A binder for this site on proteophosphoglycan from Alphaproteobacteria has to cover a surface where oily side chains lie among charged groups and exposed backbone. Burying the oily parts is favorable, but any polar group cut off from water needs a new partner.

Target sequence: MTDQPVNLKGLETIYSYSKKNNKSYPPVEKWNPPFCGDIDMKILRNGKWFYMGSEIKRPAMVKLFSSILRLDEDGDYYLVTPVEKVRIQVEDAPFVAVSLDRIDESGQDSFLFKTNLNEEVVLSKKNSLIIKIDNNEEPSPYIVVRKNLRALLSRSVFYELVDLAEEEVIKNKTYLVIKSMGETFKIHEVKK

Starting minibinder, 64 residues: MSREEIRELIREETREKFLERLKAGKDPNVFPLGLFIQLSIKYPEMELEEIVEIMIEVLKEMQQ

Folding the sequences together gives this model.
């Protein structure tokens, strides 16, 4: 047949993480495979995944592909295995935060977000709140899910967060803040 | 379509893709993710791990 050995590490990785009982994430940050081109896959702002213009409706597919998703320093998103990386399109953030709950985490008042892929994220220094303001002064609120991957807060989740927030004076400016895991997170400056 | 018929289609498509890349002078190891995505969408009846299992089996056979 061919005298080149077949490198099965990519498929073996997909196999290992496709099993229903595997709850760990692949260490995609450790892999430096060659860029193997673009695929026509897109994650919309609402969190739906499309391939070749058709929605991927298999939750297991979306969950598996989200587990090998990486945002590289070039600002592009990739699906990554040990042997290849392929570029996909992400309209805003790859995840959406769809619920917010106030919880007691290790004796501390905290806030728990849940993504559209059923990932749970406690608002903390590690999983921080990021608010970007666009040219129309519209906020785009995010929670860090893992590494540098973000979930866009749905409108309803953001309004719930704002309703739970309090005003606090920090360095002579008044901010709307939320406190979680003993840390203070700024939402925006309150202007008179 | 029966489950065994689907398994044979997956085997055939995997062999065809491997041979296509060899014929084009391309690295036959740099295609599995794209093919896996296509097969996973085309055959929703098959579990994802089963599709990968078949692909691995075929690629091992093609090395002999």
């Amino acid at each position: 047949m061919t005298d080149q050995p077949v490198n099965l590490k990519g498929l073996e990785t997909i196999y290992s993480y496709s099993k229903k009982n595997n709850k760990s994430y692949p260490p995609v940050e450790k892999w430096n495979p060659p860029f193997c081109g673009d695929i026509d896959m897109k994650i919309l702002r609402n969190g739906k995944w499309f391939y070749m213009g058709s929605e991927i409706k298999r939750p297991a597919m979306v969950k598996l592909f989200s587990s090998i998703l990486r945002l590289d320093e070039d600002g592009d998103y990739y699906l990554v295995t040990p042997v290849e990386k392929v570029r996909i399109q992400v309209e805003d953030a790859p995840f959406v935060a769809v619920s917010l709950d106030r919880i007691d985490e290790s004796g501390q008042d905290s806030f728990l977000f849940k993504t559209n892929l059923n990932e749970e994220v406690v608002l903390s220094k590690k999983n921080s709140l990021i608010i970007k303001i666009d040219n129309n002064e519209e906020p785009s609120p995010y929670i860090v899910v893992r590494k540098n991957l973000r979930a866009l807060l749905s409108r309803s989740v953001f309004y719930e967060l704002v309703d739970l927030a309090e005003e606090e004076v920090i360095k002579n400016k008044t901010y709307l803040v939320i406190k979680s895991m003993g840390e203070t997170f700024k939402i925006h400056e309150v202007k008179k | 379509m029966s489950r065994e018929e689907i398994r044979e289609l997956i085997r055939e498509e995997t062999r065809e893709k491997f041979l296509e890349r060899l014929k084009a002078g391309k690295d036959p190891n740099v295609f599995p993710l794209g093919l896996f995505i296509q097969l996973s969408i085309k055959y929703p009846e098959m579990e994802l791990e089963e599709i990968v299992e078949i692909m691995i089996e075929v690629l091992k056979e093609m090395q002999q």

All structures and binding outcomes here are computed, not measured. Every change is made in the binder, and each trial is compared with the template, the best design so far.

## Trial 1

Problem: What follows from F18L/M46D/I56F, in helix 1, a loop and helix 3?

Solution: The set is predicted to be highly damaging. F56 trades target E12 for L8, while binder M55 and K60 lose their packing, perhaps crowded by the ring. L18 has no steady contact, and D46 keeps a backbone hydrogen bond to target R58. No single change can be blamed.

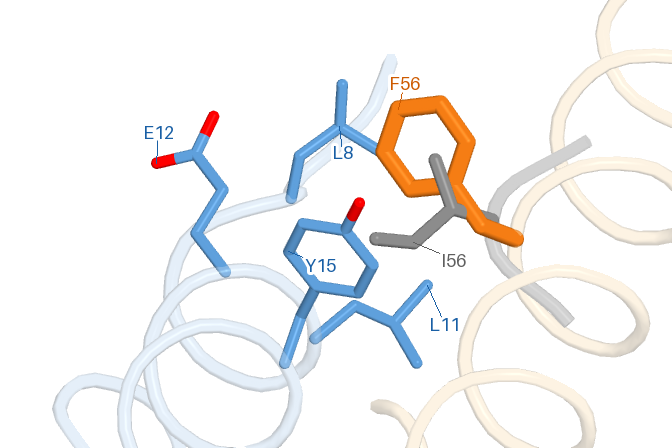
I56F beside target L8, L11 and E12, with the old side chain gray, the new one orange and target residues blue. Here and below, any dashes link polar atoms that lie close in one sampled model; the text counts only contacts that most of the models share.

## Trial 2

Problem: How does the starting design respond to F18M/I56Y?

Solution: Again the prediction is severe damage. Y56 reaches target L8 but leaves L11, M18 makes no steady contact, and hydrogen bonds to target P5 and Y51 disappear. An aromatic ring may fit poorly at 56, although both trials also remove F18.

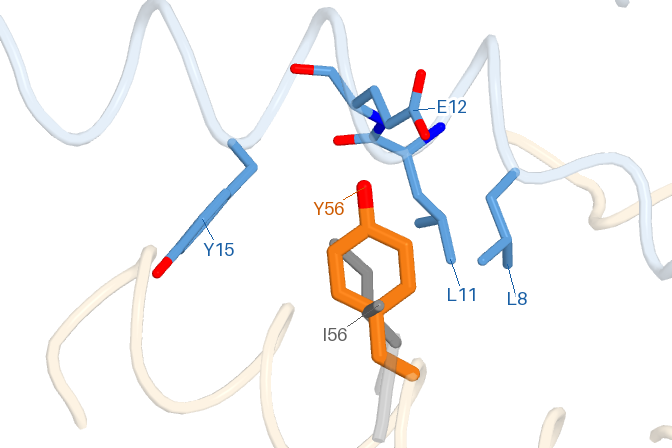
I56Y with target L8, L11, E12 and Y15.

## Trial 3

Problem: What does F31L/F36V/I41N do in helix 2?

Solution: It is predicted to be very damaging. F36 packed against target I14, L64 and F65, and I41 against target Y51 and M61; their replacements only graze the surface. L31 gains a backbone hydrogen bond to target V6, but the binder shifts, plausibly because its hydrophobic anchors are gone.

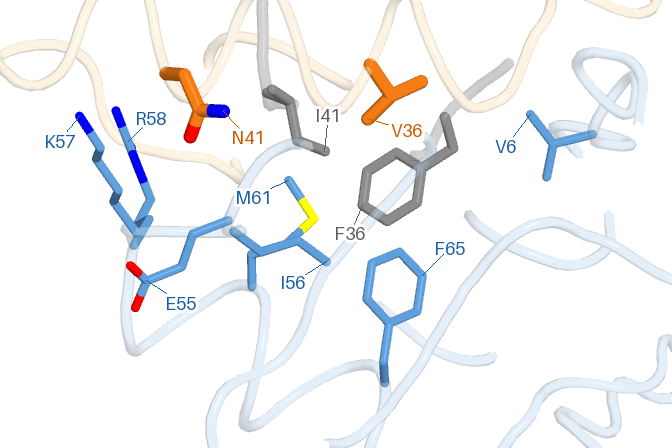
F36V and I41N near target V6, R58, M61 and F65.

## Trial 4

Problem: How does P28L/M46E/V52I, in two loops and helix 3, fare?

Solution: These changes are predicted to be tolerated, so the template stays. L28 picks up target P5 and V6 as binder N29 loses them, possibly an even trade. I52 covers the same target residues as valine. E46 keeps the bond to target R58, which uses the binder's backbone.

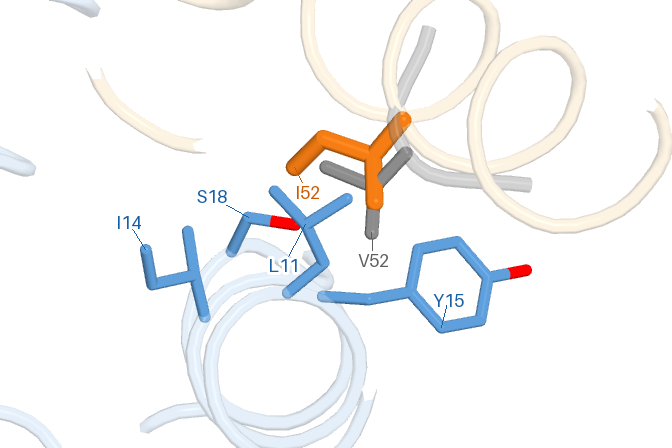
V52I among target L11, I14 and Y15.

## Trial 5

Problem: What is the effect of M46E/E53M, in a loop and helix 3?

Solution: The pair is predicted to be neutral and is not kept. M53 still lies against target Y15 but cannot make glutamate's hydrogen bond to it, suggesting that this bond is dispensable. E46 again preserves the backbone link to target R58.

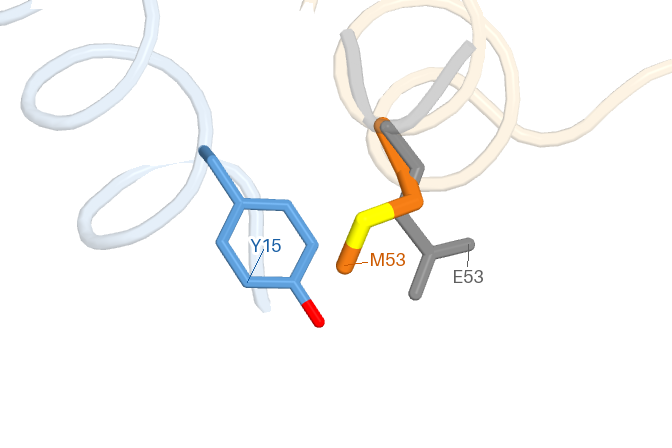
E53M next to target Y15.

## Trial 6

Problem: What comes of S40E/Q63M/Q64M, in helix 2 and at the C-terminus?

Solution: The predicted effect is strongly damaging. E40 forms a salt bridge with target R58, but serine's backbone hydrogen bond to it goes, as does packing on it by binder L48. M63 loses a hydrogen bond to target V6, and M64 remains peripheral. An exposed salt bridge may be too weak to repay these losses.

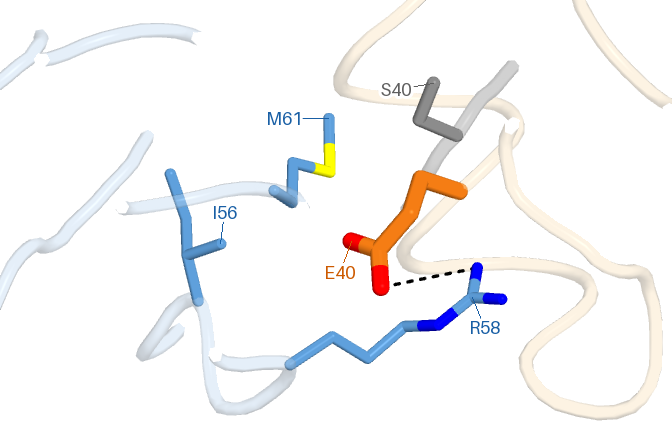
S40E with target I56, R58 and M61.

## Trial 7

Problem: How does P32H/G34K, early in helix 2, compare?

Solution: It is predicted to be advantageous and becomes the template. H32 packs on target L11 and makes a backbone hydrogen bond to target E84, which proline only brushed. Unlike proline, histidine has a backbone NH to donate, a plausible source of the gain. K34 also reaches target I39, so credit cannot be divided.

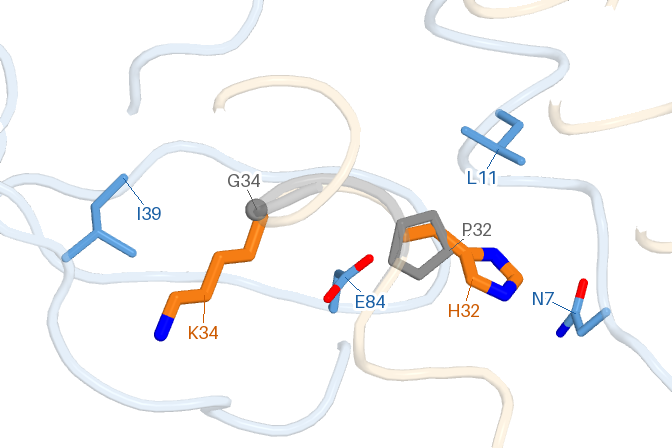
P32H and G34K with target L11, I39 and E84.

## Trial 8

Problem: What happens with L33I/E53Y/L59A, across helices 2 and 3?

Solution: Predictions show the set as tolerated, and the template stands. I33 keeps leucine's contacts and adds target V86, while Y53 rests on target Y15 without a hydrogen bond. A59 largely lets go of target L8, so small gains and losses may cancel.

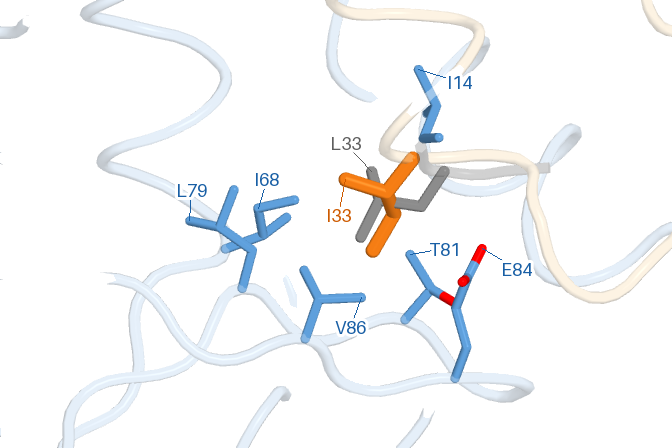
L33I against target L79, T81, E84 and V86.

## Trial 9

Problem: What does V52L/K60R do in helix 3?

Solution: It is predicted to make little difference and is set aside. L52 keeps target I14 and Y15 but loses L11. R60 still packs on target L8 and adds a salt bridge to E12, perhaps worth little because water competes for both charges.

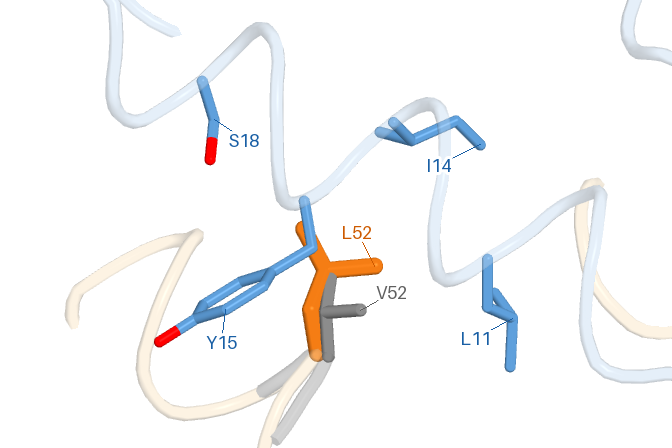
V52L near target L11, I14 and Y15.

## Trial 10

Problem: How does the template take H32K/I56Q, in helices 2 and 3?

Solution: This pair is predicted to be damaging. K32 retains the backbone bond to target E84, and Q56 hydrogen-bonds to target E12, but neither packs on target L11 as its predecessor did. Binder F36 moves from target I14 to L11. Lost hydrophobic cover is a likely cost, from either change or both.

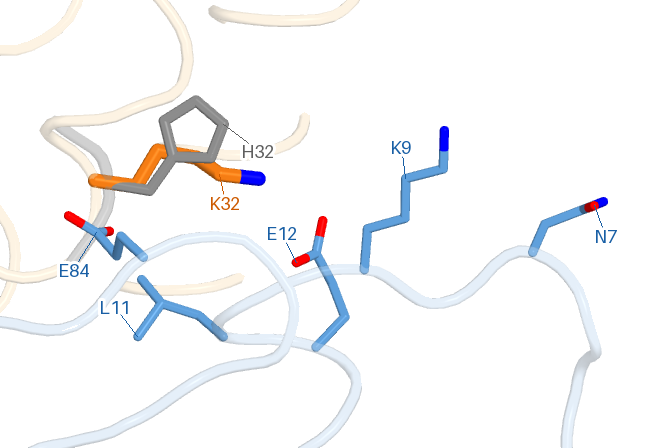
H32K with target L11, E12 and E84.

## Trial 11

Problem: What results from P28L/V52A/Q63S, in a loop and helix 3?

Solution: The trio is predicted to be advantageous and is carried forward. A52 keeps only target Y15, S63 keeps target V6 without the hydrogen bond, and L28 skims target T2 and Q4. Binder E49 gains a backbone hydrogen bond to target S18. Smaller side chains may let helix 3 settle better, but these mostly reduced contacts do not explain the gain.

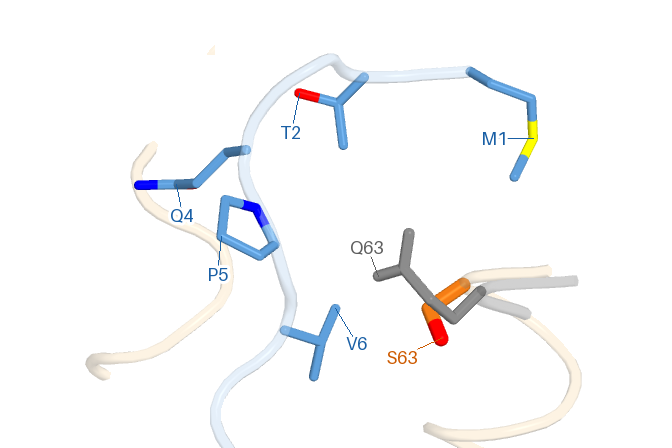
Q63S beside target Q4, P5 and V6.

## Trial 12

Problem: What is the effect of V30S/K34A, around the start of helix 2?

Solution: An advantageous result is predicted, making this the new template. S30 contacts target C36 as valine did, while A34 nearly releases target I39, so lysine's contact appears unnecessary. No new contact accounts for the improvement; serine may cap the helix and alanine stabilize it.

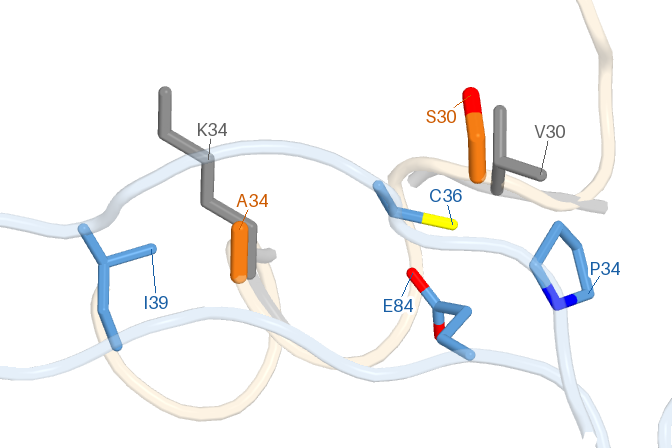
V30S and K34A near target C36, I39 and E84.

## Trial 13

Problem: How does F18K/F31W, in helices 1 and 2, turn out?

Solution: It is predicted to be severely damaging. F18 packs on target V6 in this template, whereas K18 finds no steady partner. W31 loses the backbone hydrogen bond to target E84. Either loss could matter, and both phenylalanines may also support the binder's fold.

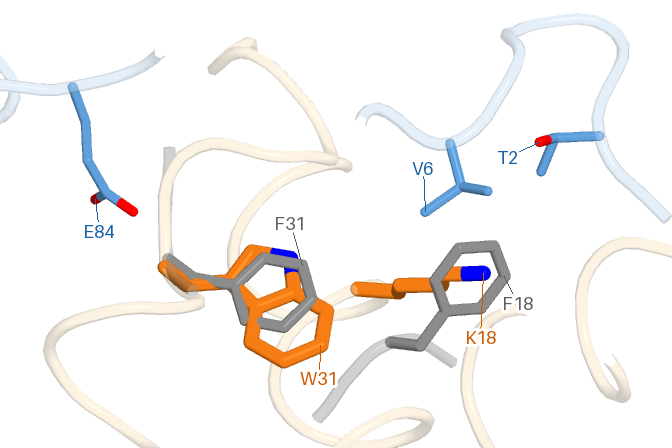
F18K and F31W with target T2, V6 and E84.

## Trial 14

Problem: What follows from L33I/E53A, in helices 2 and 3?

Solution: The pair is predicted to be tolerated, leaving the template in place. I33 exchanges packing on target L79 for E84 and keeps the backbone bond, so either aliphatic shape seems to fit. Even A53 touches target Y15, suggesting that position 53 asks little of its side chain.

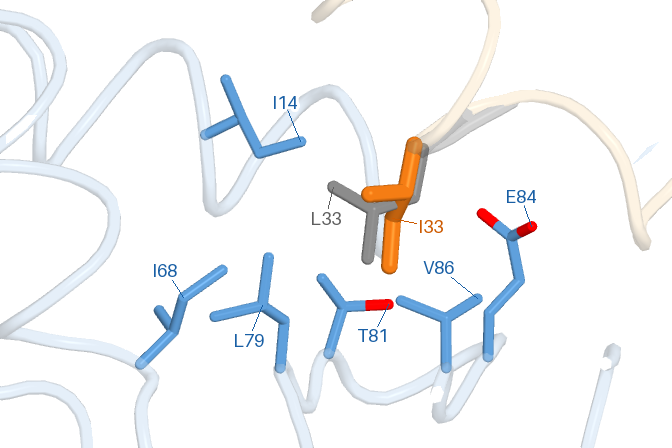
L33I among target L79, T81, E84 and V86.

## Trial 15

Problem: How does I41L/K60R, in helices 2 and 3, compare?

Solution: The predicted outcome is neutral, and neither change is kept. L41 covers target Y51, I56 and M61 just as isoleucine does, consistent with a need for hydrophobic bulk more than exact shape. R60 again pairs with target E12 without an overall gain.

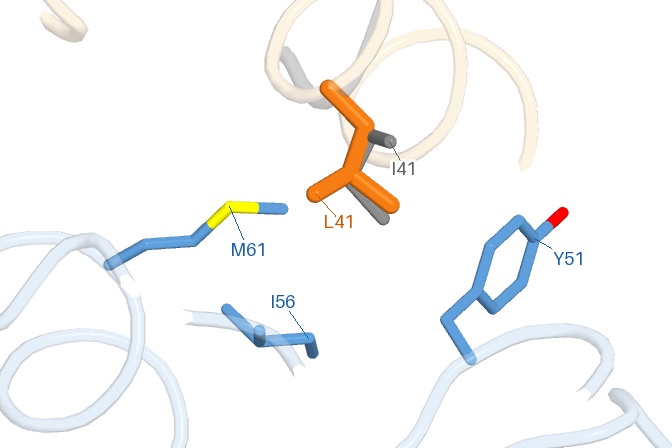
I41L against target Y51, I56 and M61.

## Trial 16

Problem: What does I37W/P44Q/L48Q do to helix 2, the next loop and helix 3?

Solution: The combination is predicted to be highly damaging. W37 leaves target Y51 and spreads to I39, I68 and L79. Q44 bonds through its backbone to target R58, and Q48 bonds to the backbone of target M61 but loses A60. Despite the added contacts, tryptophan may be too large, or glutamine too polar beside target L64.

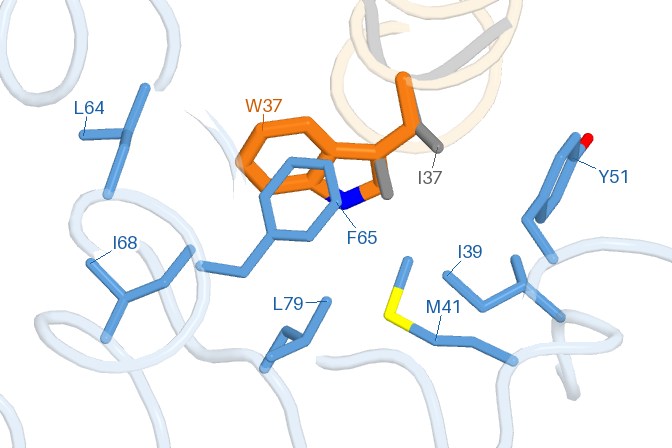
I37W with target M41, Y51, F65, I68 and L79.

## Trial 17

Problem: What comes of Y43E/M46D, in the loop between helices 2 and 3?

Solution: Severe damage is predicted. E43 gains a backbone hydrogen bond to target R58, while D46 swaps its own for a salt bridge. Binder F31 loses its bond to target E84. Since glutamate was tolerated at 46, charge alone is an unlikely cause; the shorter aspartate or the loss of tyrosine may distort the loop.

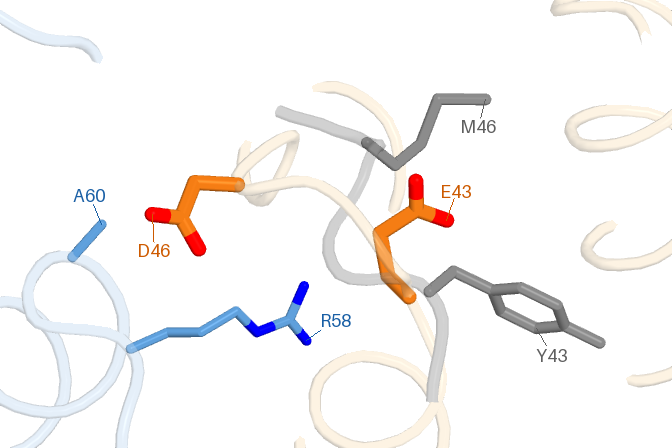
Y43E and M46D near target R58 and A60, with the old binder laid onto the new pose.

## What this target wants

The best design comes from trial 12 and differs from the start by P28L/V30S/P32H/G34A/V52A/Q63S. It is predicted to bind far better, with a confidently modelled interface.

Final sequence: MSREEIRELIREETREKFLERLKAGKDLNSFHLALFIQLSIKYPEMELEEIAEIMIEVLKEMSQ

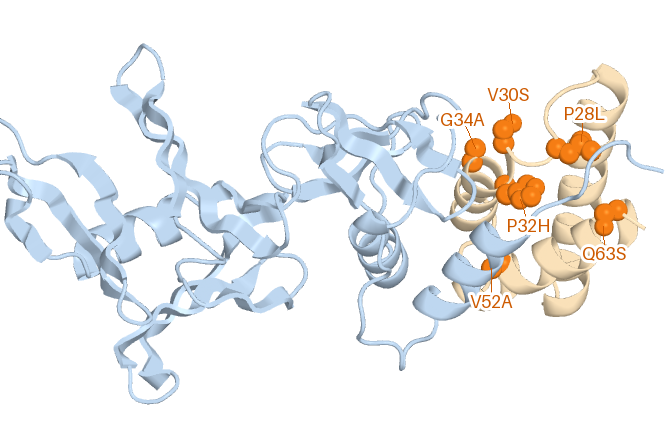
The whole final complex, with the target pale blue, the binder pale orange and side chains that differ from the start as orange spheres.

The predictions favor a hydrophobic center, with binder L33, F36, I37, I41 and L48 covering target M41, Y51, M61, L64, F65 and L79. Leucine or isoleucine serves at 33 and 41. Binder H32 and I56 cover target L11, and F18 meets target V6.

They also favor backbone hydrogen bonds from binder positions 31 to 33 to target E84, and from 40 and 46 to target R58. Small residues suit 30, 34, 52 and 63, though 52 also accepts larger aliphatic ones and 53 is permissive.

Though drawn from combined changes, the predictions argue against replacing F18 or F31, putting aromatic or polar residues at 56, and shrinking, greatly enlarging or adding polarity to the hydrophobic center. Added salt bridges bring no predicted gain at target E12, and accompany large predicted losses at target R58.